Mutations in a minibinder against a streptococcal DUF551 protein

The target is a DUF551 domain-containing protein from Streptococcus, possibly a single domain of it: MKWNKLTKRTLTDEEKELYPNCDFMWDGNTPDIGERVLVFSYGEVEVDTWEDFGANGVGFENYDDEVIYWMSLPGSPVEELE

The starting binder has 93 residues: NLPSAAEIDAMSHDEKVAFVKAELQKVVNAIEDPEKRAQAQRRYDEDSKNVAKRIAFKNSKIDEAGGSKEEQAAAKREVVRQQIEMGAKILLQ

The two are predicted to dock like this:
């Protein structure tokens, strides 16, 4: 299992047009839009979703940090788990 | 202390954002240990930048879900409460 590291970078000129209300983008290997993942943020492991906020940018719905790590959720231990 | 339902309902988006940020700053300021308070302040400085975005996103999802005016208002009040609760958890860790 491997944590993916995300850091903040400044926007490209194209990104400034797409995200006028955002002043950074996450740099690194990102999850897919709508993907629920494990996130390490503010010293804790949580679950969060990678979202498209439109003009406000792209990132995790609930958690932030200067540096964030994420990894895919493990598969279910049972097939009919609800 | 959370305002009444009527008080929250009367707040604009900007007022809700300012309210959440103010409540979270109070959480930081109440921390007795100076080193923990400094850590919490750094987290607050970063996390508070996202309060407006999170409230707007969560409210847009409530708008999309439909429901009665009362149901939408209740859900939007819960967003405010949740932002304070989640923020406080991060700050007090």
């Amino acid at each position: 299992m491997k944590w993916n590291k995300l850091t903040k970078r400044t926007l490209t000129d194209e990104e400034k047009e797409l995200y006028p209300n955002c002043d950074f983008m996450w740099d690194g290997n990102t999850p897919d839009i709508g993907e629920r993942v494990l996130v390490f943020s503010y010293g804790e492991v949580e679950v969060d979703t990678w979202e498209d906020f439109g003009a406000n940018g792209v990132g995790f719905e609930n958690y932030d940090d200067e540096v964030i790590y994420w990894m895919s959720l493990p598969g279910s231990p049972v097939e009919e788990l609800e | 202390n959370l305002p009444s339902a009527a008080e929250i309902d009367a707040m604009s988006h900007d007022e809700k954002v300012a309210f959440v940020k103010a409540e979270l700053q109070k959480v930081v300021n109440a921390i007795e240990d100076p080193e923990k308070r400094a850590q919490a302040q750094r987290r607050y400085d970063e996390d508070s930048k996202n309060v407006a975005k999170r409230i707007a996103f969560k409210n847009s999802k409530i708008d999309e879900a439909g429901g009665s005016k009362e149901e939408q208002a209740a859900a939007k009040r819960e967003v405010v409460r949740q932002q304070i609760e989640m923020g406080a958890k991060i700050l007090l860790q």

The site is largely acidic. Target strands contribute K8, E44, E46, E51, F53 and N56, and loops contribute Y42 and the stretch from E61 to E66, which includes Y63. The binder meets this surface with helix 3, helix 4 and its terminal residue. All structures and changes in binding are computed, not measured. Each round mutates the best design so far, called the reference, and is compared with it.

Round 1. With E46R/R54L/I90M in place, predicted binding falls sharply. In the reference, binder E46 on helix 3 forms a salt bridge with target K8, R54 on the same helix hydrogen-bonds to the backbone of target N62, and I90 on helix 4 rests against target Y42 and Y63. The variant cannot be placed reliably, so its contacts are unknown. Leucine cannot supply the hydrogen bond of R54, but any of the three mutations could be responsible.

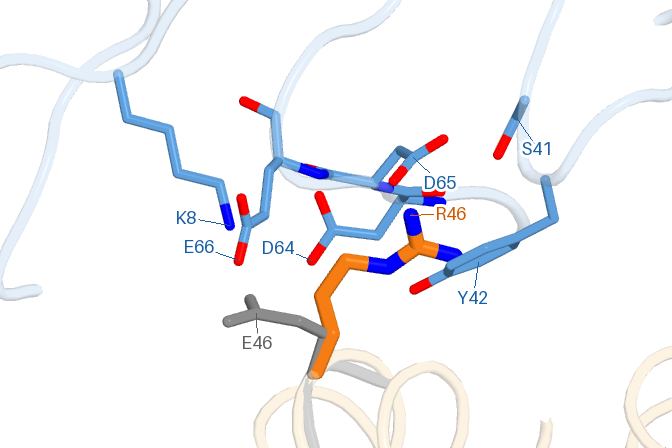
E46R, overlaid on the reference pose near target K8, D64 and E66, with the old side chain gray, the new one orange and target residues blue. Each close-up shows one of several predicted models, with close polar atoms joined by dashes; a bond that most other predictions lack is treated as absent in the text.

Round 2. Our model suggests that E46L/D47H/Q93D enhances recognition of the target. Binder L46 gives up the salt bridge to target K8 and lies against target D65 and E66. Its neighbor H47 keeps the contact with target Y42 and adds a backbone hydrogen bond to it. Removing two carboxylates from helix 3 plausibly eases repulsion from the acidic loop, even though terminal D93 brings a new one near target E44. The variant becomes the reference.

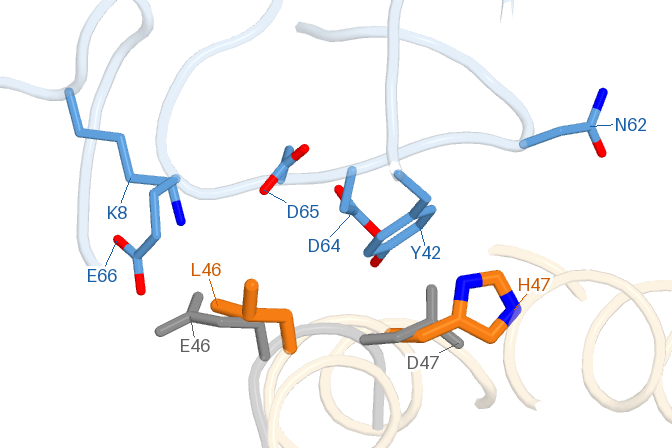
E46L and D47H beside target K8, Y42 and D64 to E66.

Round 3. Modeling suggests that, upon K53E/M86Q/K89D, the binder loses much of its affinity. Binder K53 on helix 3 had touched target F53 and N56, while on helix 4, M86 touched target N62 and K89 paired with target E46. No dependable complex emerges. Turning two lysines into acids opposite an acidic surface is a likely cause, though M86Q may contribute.

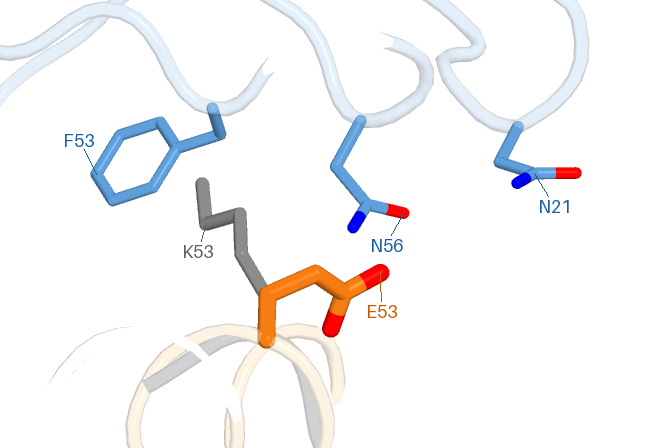
K53E, overlaid on the reference pose near target F53 and N56.

Round 4. Under K89N, the interface is expected to become neither stronger nor weaker. The salt bridge to target E46 disappears, and the shorter, neutral asparagine finds no lasting partner. That ion pair therefore seems to add little. The reference keeps K89.

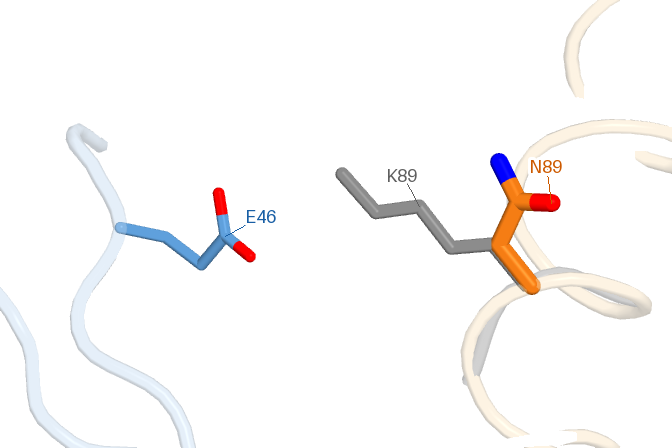
K89N opposite target E46.

Round 5. F57Y likely makes the binder far looser than the reference. Binder F57, on helix 3, sits against target E51, F53 and E61, and the tyrosine variant has no trustworthy placement. The only addition is a hydroxyl group, which may be hard to accommodate among these residues.

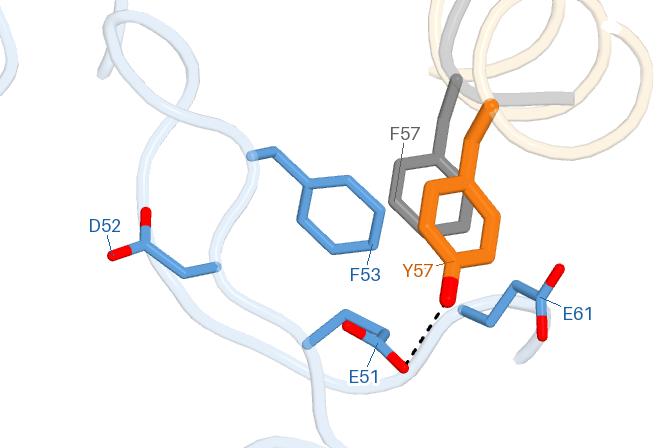
F57Y among target E51, F53 and E61.

Round 6. With F57V in place, computed binding drops steeply. Valine still reaches target F53 but no longer E51 or E61, and binder H47 loses its backbone hydrogen bond to target Y42. A new salt bridge from binder K61 to target E51 does not compensate. The small, branched side chain apparently covers too little of this patch.

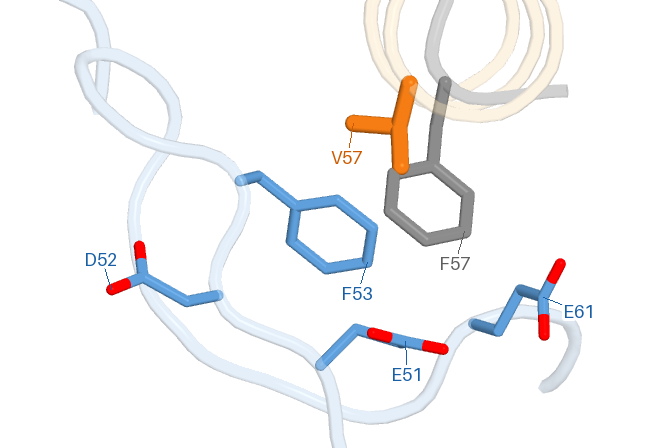
F57V among target E51, F53 and E61.

Round 7. Our model suggests that R43L/K58N severely hinders recognition. Both positions are on helix 3, where R43 lay against target Y42 and hydrogen-bonded to its backbone, and K58 formed a salt bridge with target E61 and a hydrogen bond with N62. The variant's position on the target is uncertain. Losing two positive charges and their polar contacts could explain the result, but the two effects cannot be separated.

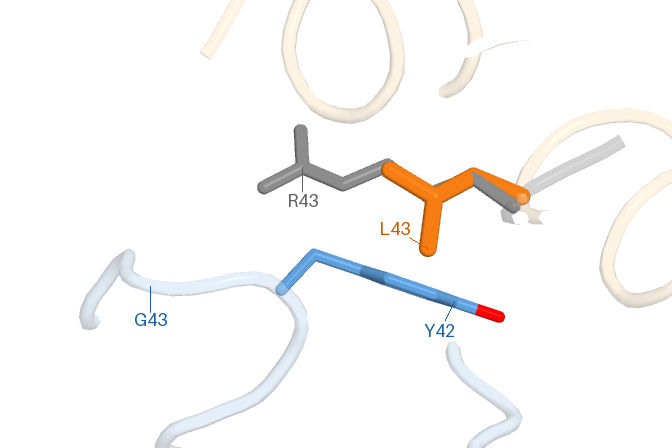
R43L beside target Y42 and G43.

Round 8. Modeling suggests that, upon F57L, the binder suffers a large loss of affinity. Leucine touches target E51 and F53 but misses E61, against which binder K58 now packs. The backbone hydrogen bond from binder H47 to target Y42 is again lost. Hydrophobicity alone seems insufficient at position 57, where the flat phenyl ring spans all three partners.

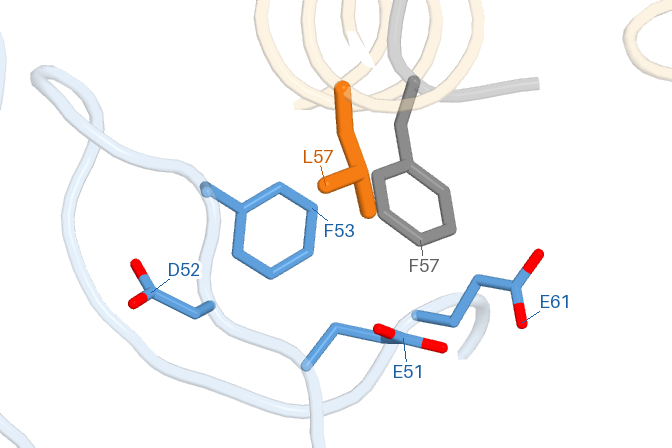
F57L among target E51, F53 and E61.

Round 9. Under L46A/M86K/I90V, the interface is predicted to become much weaker. In the reference, these binder residues cover target D65 and E66, N62, and Y42 and Y63, respectively. The model settles on no credible arrangement for the variant. Two nonpolar side chains shrink and a third becomes charged, so lost packing is a reasonable but unconfirmed explanation.

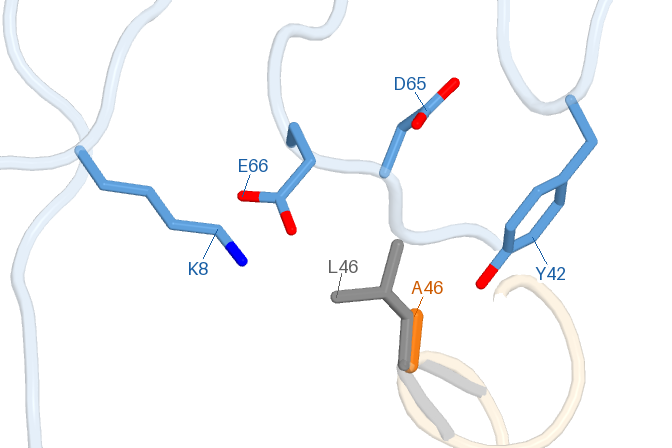
L46A, overlaid on the reference pose near target Y42, D65 and E66.

Round 10. L46Q/H47Y/D93N likely makes the binder looser than the reference. Binder Q46 touches target Y42 and D65 in place of D65 and E66, and Y47 retains the contacts of histidine. Binder N93 removes the repulsion with target E44 and hydrogen-bonds to both that residue and the Y42 backbone. These contacts look favorable and do not explain the decline.

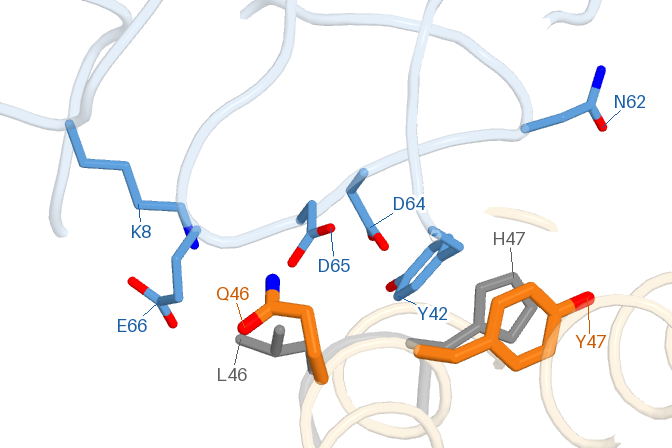
L46Q and H47Y beside target Y42 and D64 to E66.

Round 11. With M86I in place, predicted binding rises. Methionine touched only target N62 in the reference, whereas isoleucine also reaches Y63. Helix 3 adjusts too: binder L46 gains contact with target Y42, and H47 trades its backbone hydrogen bond to Y42 for packing and a hydrogen bond with target D64. The stiffer, branched side chain may seat helix 4 better against the loop. M86I is carried forward.

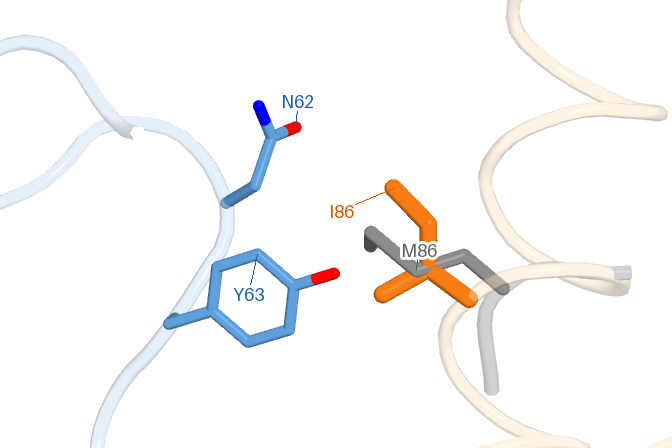
M86I against target N62 and Y63.

Round 12. Our model suggests that K53V/R54N greatly hinders recognition. Binder V53 keeps the contacts with target F53 and N56. R54, which in this reference packs against target E61 and N62 and pairs with D64, gives way to an asparagine that only hydrogen-bonds to the E61 backbone. Binder K58 also loses its salt bridge to target E61, and H47 its packing against D64. The contacts implicate the shortening at position 54, although both mutations remove positive charge.

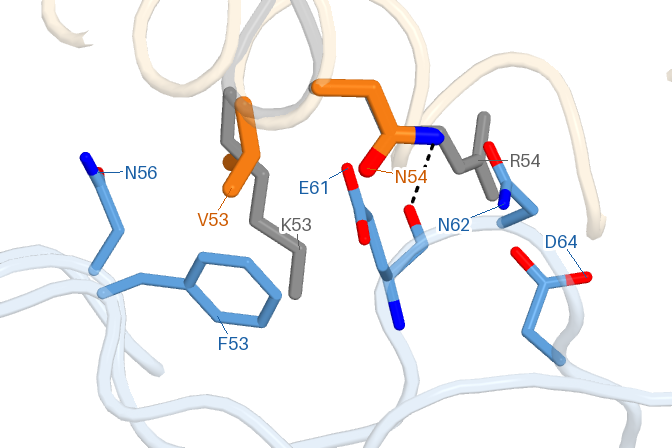
K53V and R54N near target F53, N56, E61, N62 and D64.

Round 13. Modeling suggests that, upon K89H/D93R, the binder roughly retains its affinity. Binder H89 only grazes target E44 and E46, losing the lysine's salt bridge. R93 forms salt bridges with both, lies against target Y42 and hydrogen-bonds to the S41 backbone, while binder H47 gains contact with Y42. The changes may offset each other, or ion pairs at this end may matter little, as round 4 implies. The reference is unchanged.

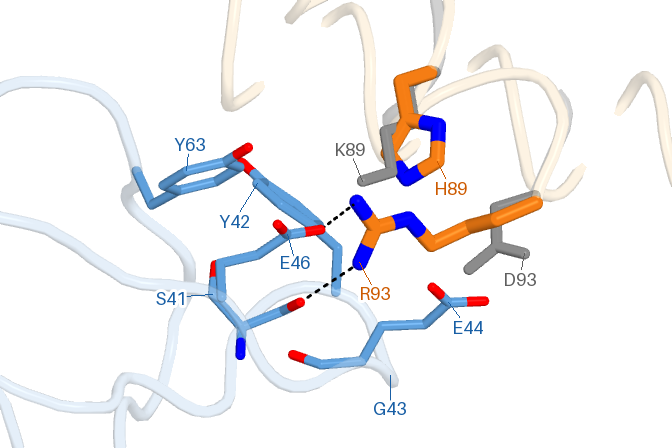
K89H and D93R near target S41, Y42, E44 and E46.

Round 14. Under R43L/R54Y/Q83N, the interface is expected to weaken drastically. The mutations replace the binder arginines that engage target Y42 and the E61 to D64 segment, and shorten Q83 on helix 4, which only brushed target N62. No reliable complex is obtained. R43L also features in the loss in round 7, making it a suspect, though neither round isolates it.

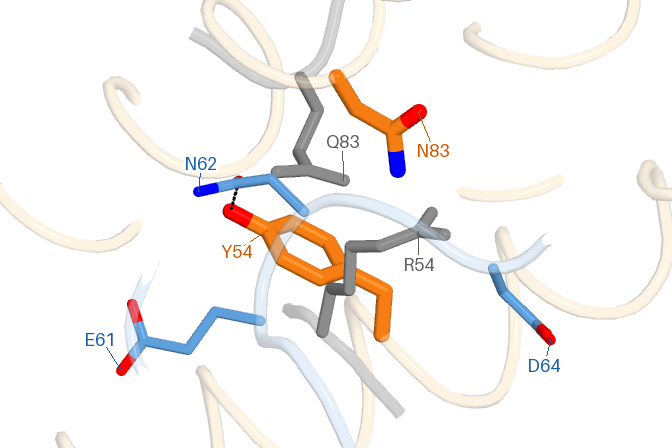
R54Y and Q83N near target E61, N62 and D64.

Round 15. R54Y/D93Q likely makes the binder tighter than the reference. Binder Y54 keeps the packing against target E61 and N62, extends it to F53, and replaces the salt bridge to D64 with a hydrogen bond. Q93, the starting residue restored, removes the negative side chain beside target E44 and hydrogen-bonds to the Y42 backbone. Either may contribute, and both enter the reference. The loss in round 14 thus probably depends on R43L or Q83N.

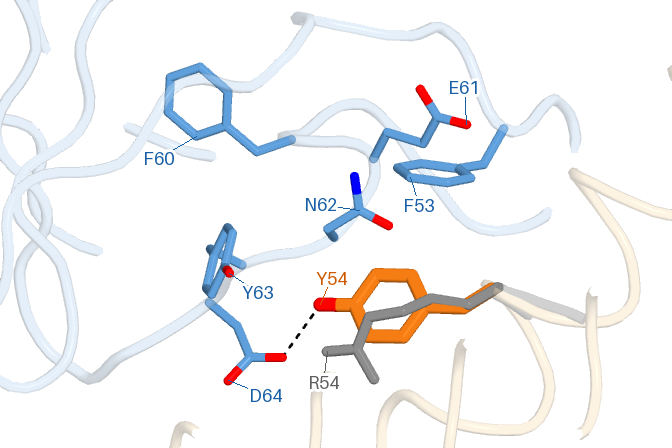
R54Y against target F53, E61, N62 and D64.

Round 16. With R43Q/F57H in place, computed binding falls markedly. Binder Q43 still touches target Y42, but neither it nor Q93 now hydrogen-bonds to that residue's backbone. H57 keeps the three partners of phenylalanine and adds a hydrogen bond to target E51, and binder K61 pairs with target E51 and E61. The lost backbone bonds, the smaller and more polar ring, or both may outweigh these gains.

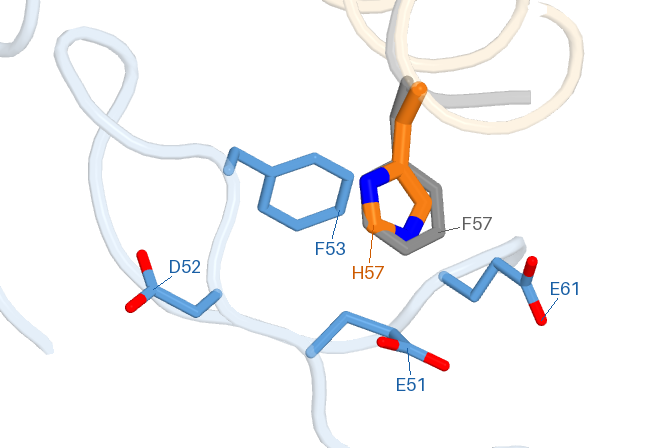
F57H among target E51, F53 and E61.

The best design comes from round 15 and differs from the start by E46L/D47H/R54Y/M86I. It is predicted to bind far better than the starting binder, with a confidently modeled interface.

Its sequence is: NLPSAAEIDAMSHDEKVAFVKAELQKVVNAIEDPEKRAQAQRRYDLHSKNVAKYIAFKNSKIDEAGGSKEEQAAAKREVVRQQIEIGAKILLQ

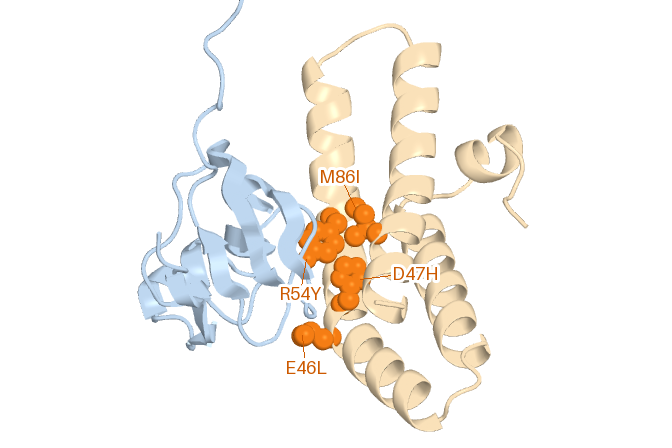
The final complex, with the target pale blue, the binder pale orange and side chains that differ from the start as orange spheres.

The predictions favor a binder that covers the target's aromatic residues and meets its acidic loop with hydrogen bonds and packing. The clearest requirement is phenylalanine at binder position 57, against target E51, F53 and E61, since tyrosine, valine and leucine each cost much of the predicted affinity. On helix 4, isoleucine is preferred to methionine at 86, beside target N62 and Y63, and I90 covers target Y42 and Y63.

The evidence on the rest of helix 3 comes from combined mutations. It favors nonpolar L46 and the hydrogen-bonding H47 over acids near target D64 to E66, and a large side chain at 54, such as tyrosine, that reaches target D64. It also supports keeping R43, which binds the target Y42 backbone, along with K53 and K58. Positions 89 and 93 appear more tolerant, and extra salt bridges there bring no clear predicted gain. The changes to avoid are replacing F57, shrinking the side chains that pack against the loops, and turning interface lysines into acids.